The chemical problem at this site is one of mixed character. The target, a DUF1311 domain-containing protein from an unclassified Flavobacterium, presents a mostly helical surface where aromatic and aliphatic side chains lie among acids and bases, with a loop alongside. A partner has to cover the greasy parts while accommodating charges of both signs. Ours is a 63-residue minibinder.

Target sequence: MFKKSFFVWVSMFWFEVICGQTQATLDSLMVEYNECLSVRKDRVNCTKELFWAYQDLQFDFHNQAIKRLDSINQKKKNLECREWIGTKDFFVGNEIIKFQRKHPNEKISAPSKAAENDAYIAFKNICDFIMIRLKRLMVEIESSK

Starting binder sequence: MTSKERQLEYLAYYLRIDPDISREGFLAYARAKHAYASWFSDDFDESEESWLASARALYRASR

This is the structural model for those sequences.
Amino acid sequence: MFKKSFFVWVSMFWFEVICGQTQATLDSLMVEYNECLSVRKDRVNCTKELFWAYQDLQFDFHNQAIKRLDSINQKKKNLECREWIGTKDFFVGNEIIKFQRKHPNEKISAPSKAAENDAYIAFKNICDFIMIRLKRLMVEIESSK
Amino acid sequence: MTSKERQLEYLAYYLRIDPDISREGFLAYARAKHAYASWFSDDFDESEESWLASARALYRASR
């Protein structure tokens, strides 16, 4: 009994350490997103919800990455994060402007059937941009352990 | 969580990572965020005036 219970507990603990908790969080979001897409009734909304989730994760991963740093290095990393947010906001703005030029009387969050694919692509491009930052933060979190 | 609540959380986050930002600098950022939030959310229906009032309240509470 003790050896079997201990072995199971140790195996589960090693699996968690090997896979990393940030990767498990991303994998869970992707499963949820792919399930949303499989319905195909509202893939713009599915991708918009993924965008919101990625923005939340960026905040959480940043806080994890700086948690063990001294105050001077936390300030440097917070400045870096602010600069990245500015770059992301510029990228988002460019995707919106591109959509607006093609569909001047439409809202990207609720596109007509004719504009639906363009809105989907815009949100997907934004998600892909944020994922680059998330991957960088995952490396920084791992390095801080 | 509503789009308004989401955007207010991002304003609070912005205030945390720039503790020295002036009120005027923060309100300029908040105005820019209003424009983008209005474009990519169906349930974001705040006027610019109402949004900036919320942003001023948030700035005051954080400082």

Every structure and binding outcome here is a computed prediction, with no experiment behind it.

At the start, the binder's first helix runs from the target's Trp52 past Phe59 to Arg82 and Ile85. Its second helix passes the target's Asp89 and sets Phe40 against a hydrophobic patch formed by the target's Phe51, Trp52, Val92, Ile96 and Phe123. Each design is made from the best design so far and compared with it, and all mutations are in the binder.

Given R6I and I17V, the first design is expected to fall short of the starting binder. Both lie in the first helix, where Arg6 lies on the target's Trp52 and pairs with Asp56, and Ile17 rests against the target's Asn78, Cys81 and Arg82. The pair removes a charge and trims a hydrophobic side chain, but the variant cannot be placed reliably, so we cannot tell which matters.

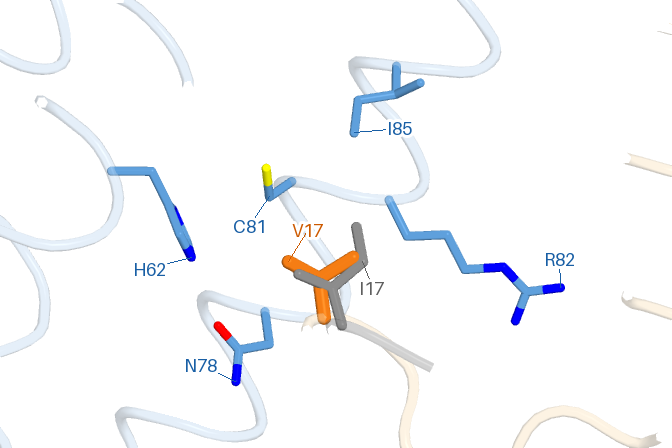
I17V beside the target's Asn78, Cys81, Arg82 and Ile85, with the old side chain gray, the new one orange and target residues blue. In every panel, a dashed line is a polar contact in that particular model; the description keeps to bonds found in a majority of the models.

For Y13R, the prediction is greatly improved binding. In the first helix, Tyr13 lies against the target's Phe59 and Ile85. Arginine keeps the Phe59 contact, forms salt bridges with the target's Asp56 and Asp60, and hydrogen-bonds to the Asp56 backbone. It probably suits this spot because its aliphatic stem can cover a ring while its charged tip reaches the acids. The binder's Trp39 also gains hydrogen bonds to the target's Ser109, while its Lys33 loses a salt bridge. Arg13 is carried forward.

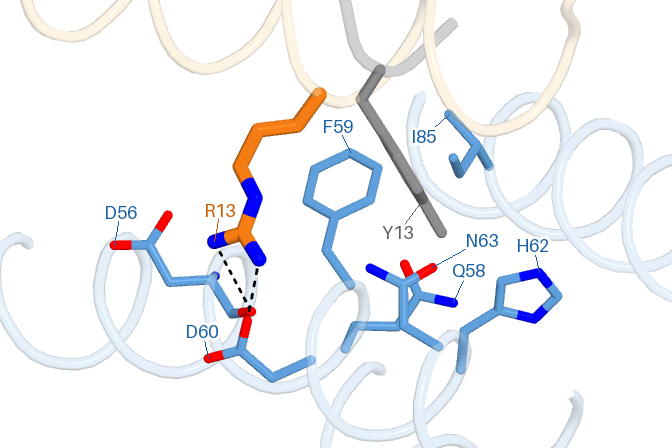
Y13R with the target's Asp56, Phe59, Asp60 and Ile85.

In silico, R13E, I17F and D18H together should lower affinity sharply. No trustworthy pose emerges. Glu13 would bring a negative charge to the target's Asp56 and Asp60, which is a plausible cause. However, the design also puts a bulky ring at binder position 17 and removes the acid that pairs with the target's Arg82.

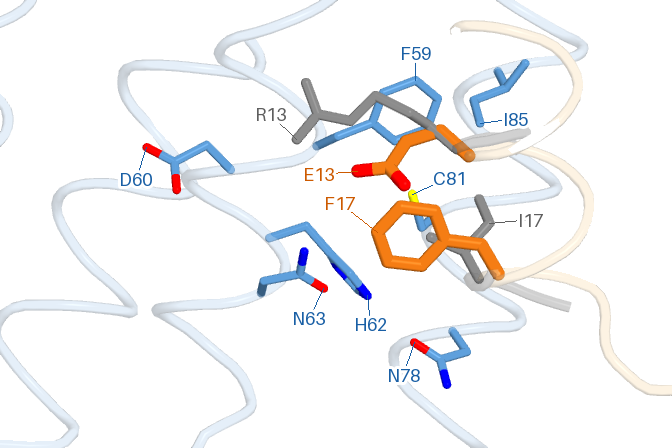
I17F and R13E near the target's Phe59, Asp60, Asn78 and Cys81.

D42P leaves the predicted hold on the target about as it was. Asp42, in the loop after the binder's second helix, only grazes the target's Lys107, Ser109 and Ala110, and proline is just as peripheral. There seems little to win or lose here, and Asp42 stays.

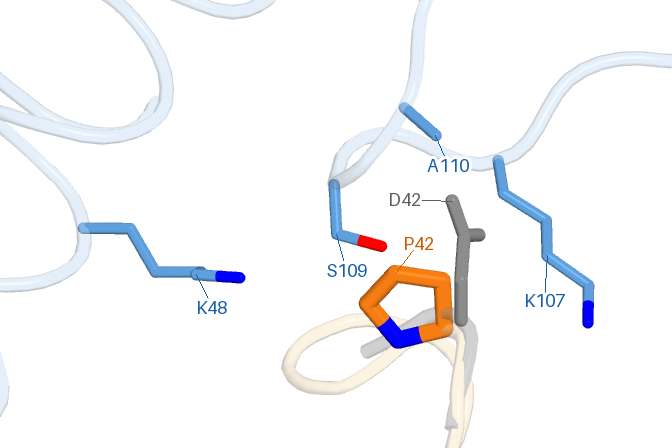
D42P near the target's Lys48, Lys107, Ser109 and Ala110.

With Q7E and D18Y, the design is expected to surpass the best design so far. Glu7 lies on the target's Trp52 as the glutamine did. Just beyond the first helix, Tyr18 gives up the aspartate's salt bridge to the target's Arg82 but stays against that side chain, and the binder's Ile17 gains a backbone hydrogen bond to it. An aromatic ring can be a good partner for arginine, though neither mutation is tested alone. Both are kept.

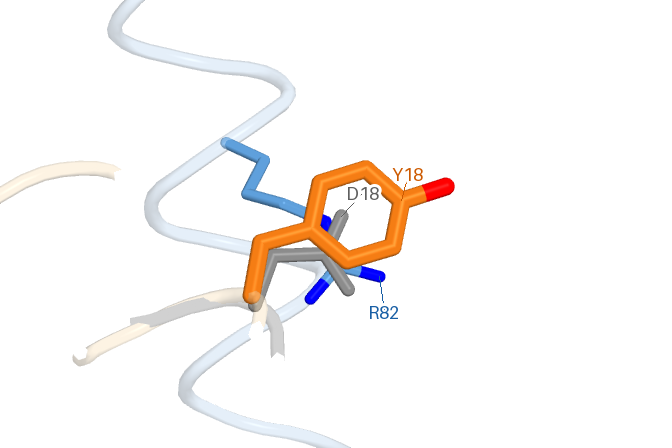
D18Y beside the target's Arg82.

The call for R6H, Y18M and Y36W is weaker predicted binding. His6 still touches the target's Trp52 but lacks the salt bridge that Arg6 now makes with the target's Glu49. Met18 stays on the target's Arg82, while the binder's Ile17 loses its hold on that residue. In the second helix, Trp36 trades a hydrogen bond to the target's Asp89 for contact with Gly93 and Ile96. The losses may add up, but they cannot be separated.

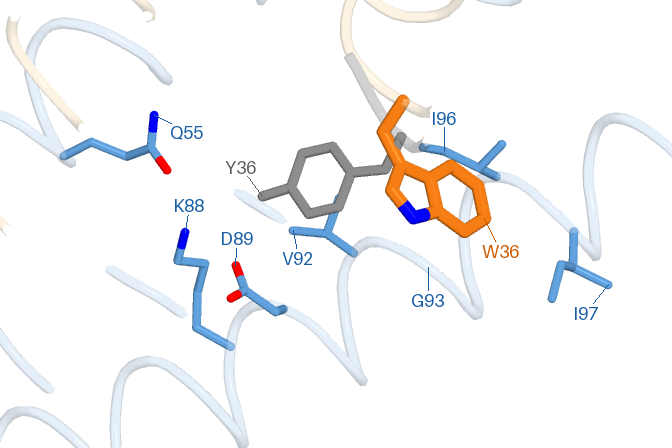
Y36W with the target's Asp89, Val92, Gly93 and Ile96.

Y10L, R13E and W39Y should, in silico, cost a great deal of affinity. In the first helix, Tyr10 spans the target's Trp52, Gln55 and Phe59 and hydrogen-bonds to Lys88, whereas leucine finds no stable partner. The binder shifts, with Glu13 pairing with the target's Arg82 and Tyr39 keeping Ile96 but losing Gln100 and Lys107. Its residues 6 and 7 leave the target's Trp52. Repulsion between Glu13 and the target's aspartates could help drive this rearrangement.

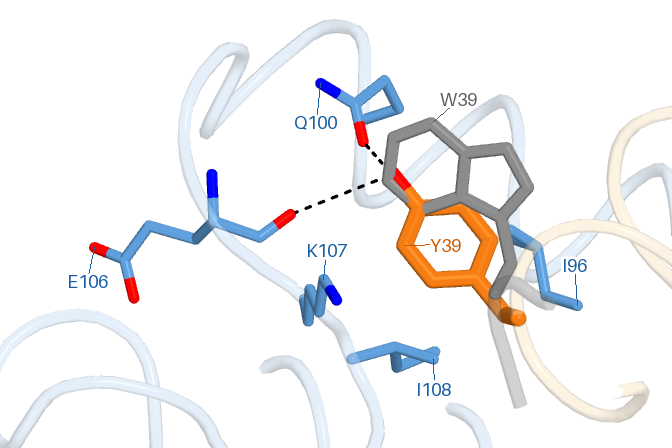
W39Y near the target's Ile96, Gln100, Lys107 and Ile108.

R13Y leaves the modelled grip much looser. The restored tyrosine still covers the target's Phe59, but the salt bridges to Asp56 and Asp60 and the backbone hydrogen bond disappear. This single reversal supports the idea that covering the ring is only part of what Arg13 contributes.

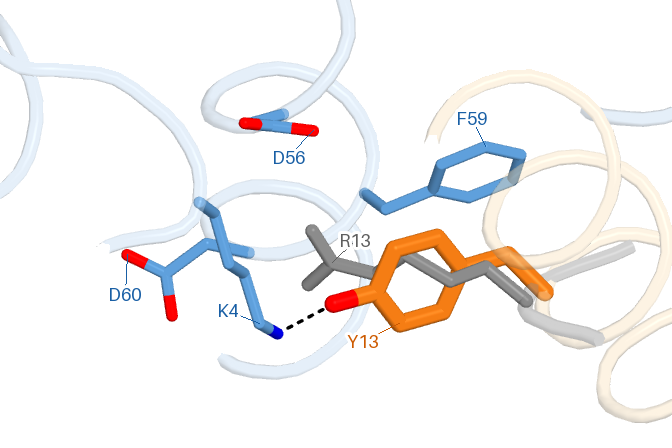
R13Y with the target's Asp56, Phe59 and Asp60.

Given I17S, the design is expected to bind far less well than the best design so far. Ile17 sits among the target's Phe59, Cys81 and Arg82, with a backbone hydrogen bond to the arginine. Serine makes only glancing contact with the target's Phe59 and Asn78. A small polar side chain presumably leaves this hydrophobic niche unfilled.

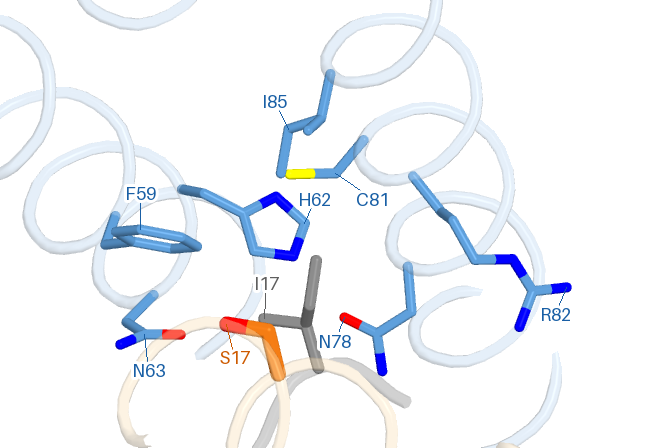
I17S among the target's Phe59, Asn78, Cys81 and Arg82.

For E7R and F40I, predicted binding is essentially unchanged. Arg7 lies on the target's Trp52 despite the reversed charge. Ile40 keeps the target's Phe51 but no longer reaches Val92, Ile96 or Phe123, while the binder's Lys33 regains its salt bridge with the target's Asp89. That gain might offset the thinner packing. Neither mutation is kept.

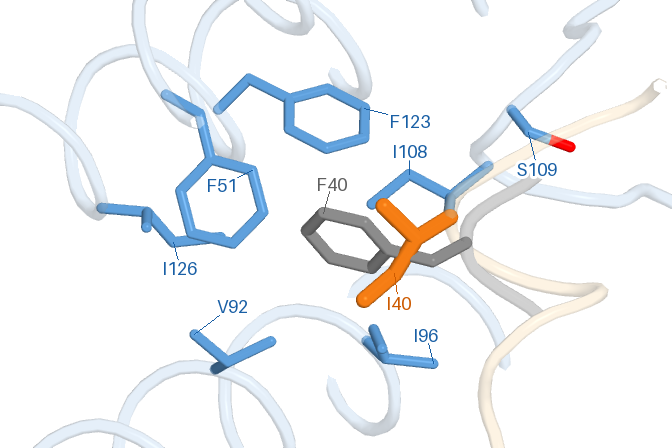
F40I with the target's Phe51, Val92, Ile96 and Phe123.

In silico, E7A, Y10F and S38T should not appreciably alter affinity. Ala7 hardly reaches the target's Trp52. Phe10 loses the Trp52 contact and the hydrogen bond to the target's Lys88, but stays on Gln55 and Phe59. Thr38, in the second helix, keeps a backbone hydrogen bond to the target's Lys107. The binder's Arg13 loses its Asp56 salt bridge as its Lys33 gains one. The Tyr10 hydroxyl looks dispensable in this combination, and the best design so far stands.

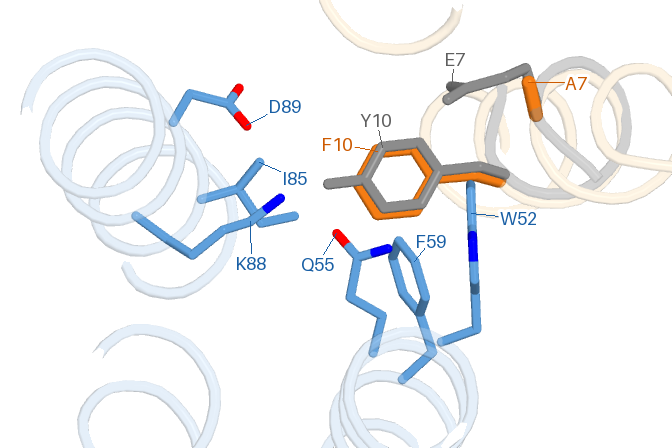
Y10F and E7A near the target's Trp52, Gln55, Phe59 and Lys88.

Y10E, R13S and I17K leave the predicted hold far weaker, with no dependable pose. All three original side chains meet the target's Phe59 from one face of the first helix. Charged or small polar replacements probably strip away that hydrophobic cover, and Ser13 cannot form salt bridges with the target's aspartates.

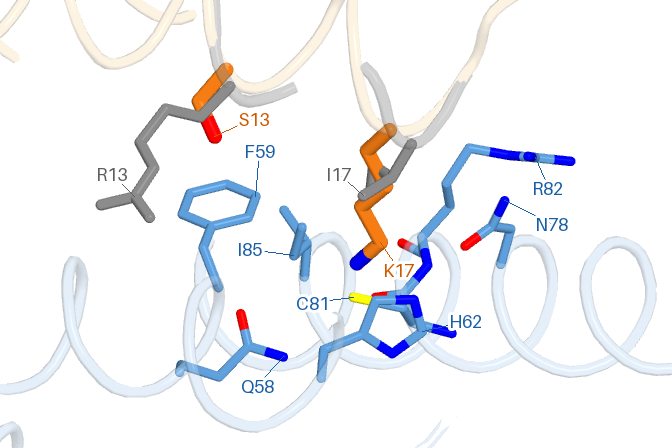
I17K and R13S laid onto the earlier design's pose, near the target's Phe59, Cys81, Arg82 and Ile85.

With Y14Q, I17V and D42S, the design is expected to fall well short of the best design so far. Gln14 keeps the tyrosine's contact with the target's Ile85 and adds Phe59. Val17 retains the target's Phe59 and Cys81 but loses Arg82, and Ser42 drops a hydrogen bond to the target's Ser109. The binder's Tyr10 and Trp39 also lose some packing. These scattered changes do not single out a cause for so large a fall.

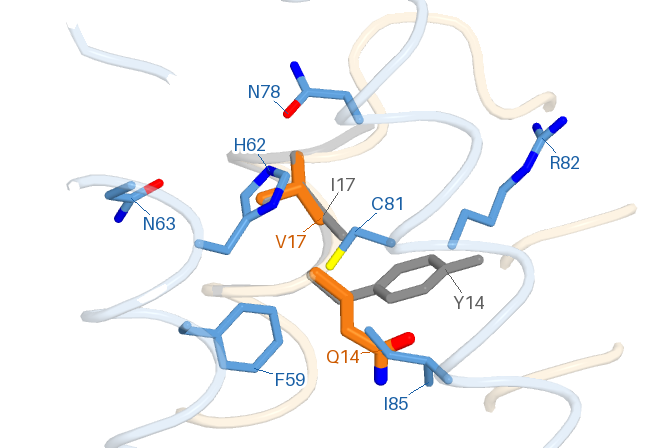
I17V and Y14Q with the target's Phe59, Cys81, Arg82 and Ile85.

The prediction for I17A is greatly weakened binding. Like serine, alanine only brushes the target's Phe59 and Asn78, giving up Cys81 and Arg82. Since alanine is nonpolar, the shared problem is probably too little bulk to fill the niche.

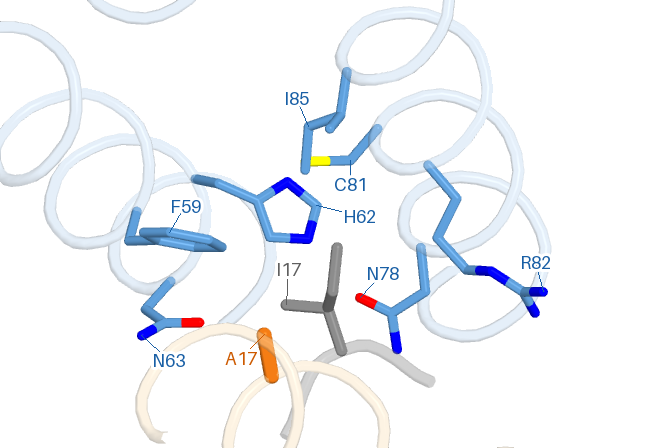
I17A among the target's Phe59, Asn78, Cys81 and Arg82.

By calculation, Y10N, R13M and S41L should lower affinity steeply. The binder cannot be placed with confidence. Asn10 lacks the ring that covers the target's Gln55 and Phe59, and Met13 offers a stem without a charge for the target's aspartates. These are likelier causes than the change at the binder's loop residue Ser41, which scarcely meets the target.

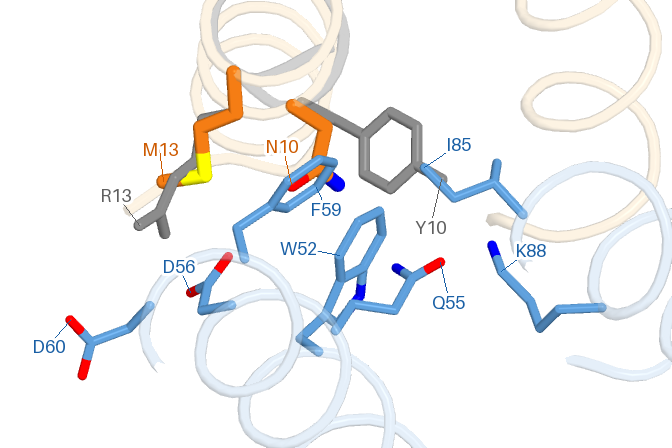
Y10N and R13M near the target's Gln55, Asp56, Phe59 and Asp60.

R6K, Y36E and F44Y leave the modelled hold much as it was. Lys6 reproduces the arginine's contacts with the target's Glu49 and Trp52, and binder position 44 stays clear of the interface. Glu36 loses the hydrogen bond to the target's Asp89 and puts a like charge beside it. Its new contact with the target's Val92, and a salt bridge from the binder's Lys33 to Asp89, may compensate. Nothing is carried forward.

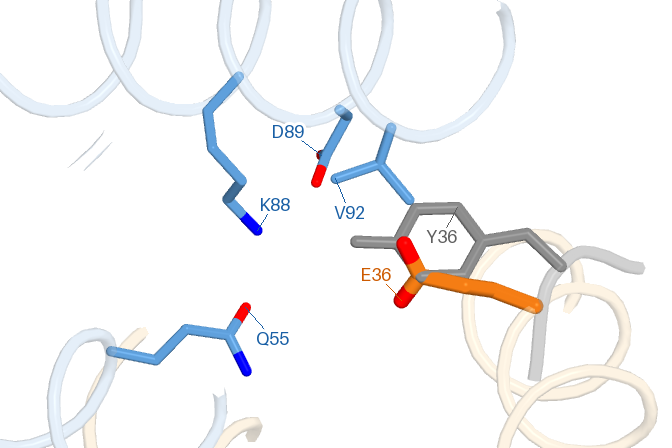
Y36E with the target's Lys88, Asp89 and Val92.

Given E9K, Y36L and F40L, the design is expected to outdo the best design so far. Glu9, in the first helix, has no lasting target contact, whereas Lys9 forms a salt bridge with the target's Asp56. Leu36 rests against the target's Asp89 without the tyrosine's hydrogen bond, and Leu40 keeps the target's Phe51, Val92, Ile96 and Phe123. Replacing an acid with a base near the aspartates is an attractive explanation, but it is not isolated. All three are kept.

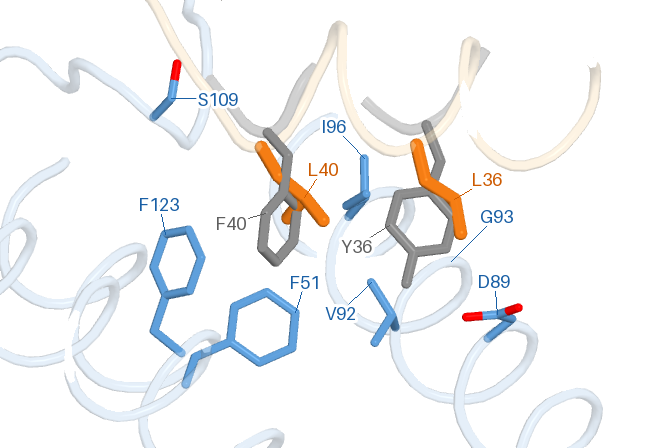
F40L and Y36L with the target's Phe51, Asp89, Val92, Ile96 and Phe123.

For I17V and L58V, the call is little change in predicted binding. Val17 still meets the target's Phe59, Asn78 and Cys81, with a backbone hydrogen bond to Arg82, and position 58 in the binder's third helix is off the interface. Valine thus appears large enough here, so the earlier losses involving it may reflect the accompanying mutations or the different background. Neither change is adopted.

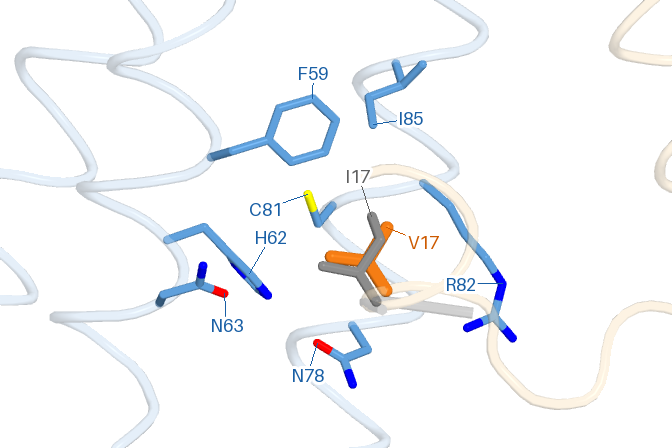
I17V among the target's Phe59, Asn78, Cys81 and Arg82.

In silico, E7W, R13Y and Y14T should reduce affinity. Trp7 stays on the target's Trp52, but Tyr13 again forfeits the salt bridges to the target's Asp56 and Asp60, and Thr14 loses the target's Arg82 and Ile85. New polar contacts from the binder's Lys33, Trp39 and Asp42 do not appear to make up the difference.

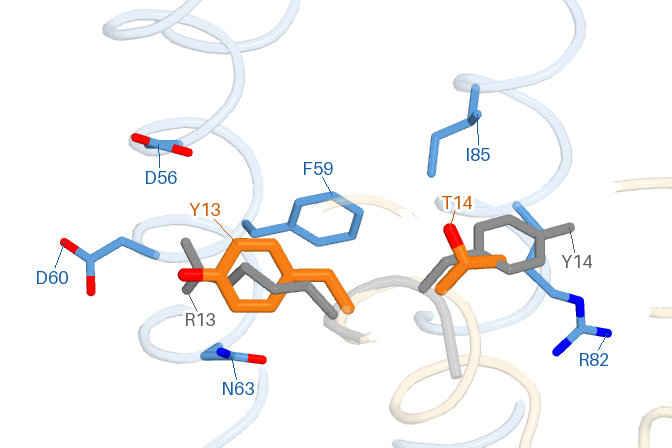
R13Y and Y14T near the target's Asp56, Phe59, Asp60, Arg82 and Ile85.

The best design overall therefore carries Q7E, E9K, Y13R, D18Y, Y36L and F40L. Its interface is confidently modelled, and it is predicted to bind far better than the starting binder.

Final binder sequence: MTSKERELKYLARYLRIYPDISREGFLAYARAKHALASWLSDDFDESEESWLASARALYRASR

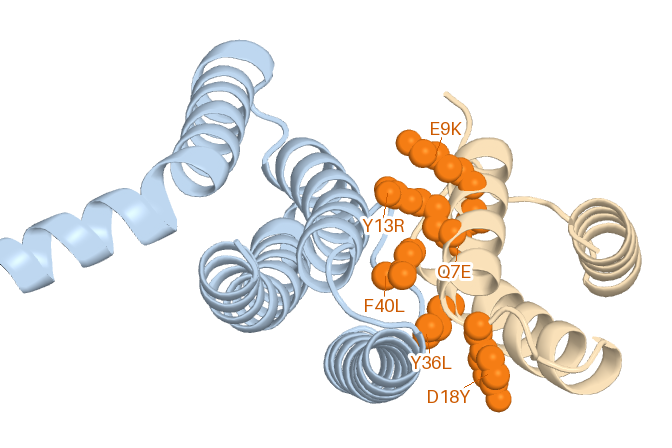
The whole final complex, with the target pale blue, the binder pale orange and the side chains that differ from the start as orange spheres.

The predictions favor a first helix that covers the target's Phe59 and brings positive charge to the acids around it. The clearest requirements are arginine at binder position 13, reaching the target's Asp56 and Asp60, and isoleucine, or possibly valine, at binder position 17, filling the niche by the target's Cys81. On evidence from combined mutations, they also favor an aromatic ring at binder position 10, lysine at 9, a base at 6 for the target's Glu49, and tyrosines at 14 and 18 by the target's Arg82.

On the binder's second helix, leucine or phenylalanine at 40 covers the target's hydrophobic patch, with Trp39 alongside on the target's Ile96. Binder positions 7, 36 and 42 appear more permissive. The predictions argue against shrinking residue 17 to alanine or serine, and against giving up the positive charge at 13. Designs with a nonaromatic residue at 10 also fare poorly, although each of them loses Arg13 as well.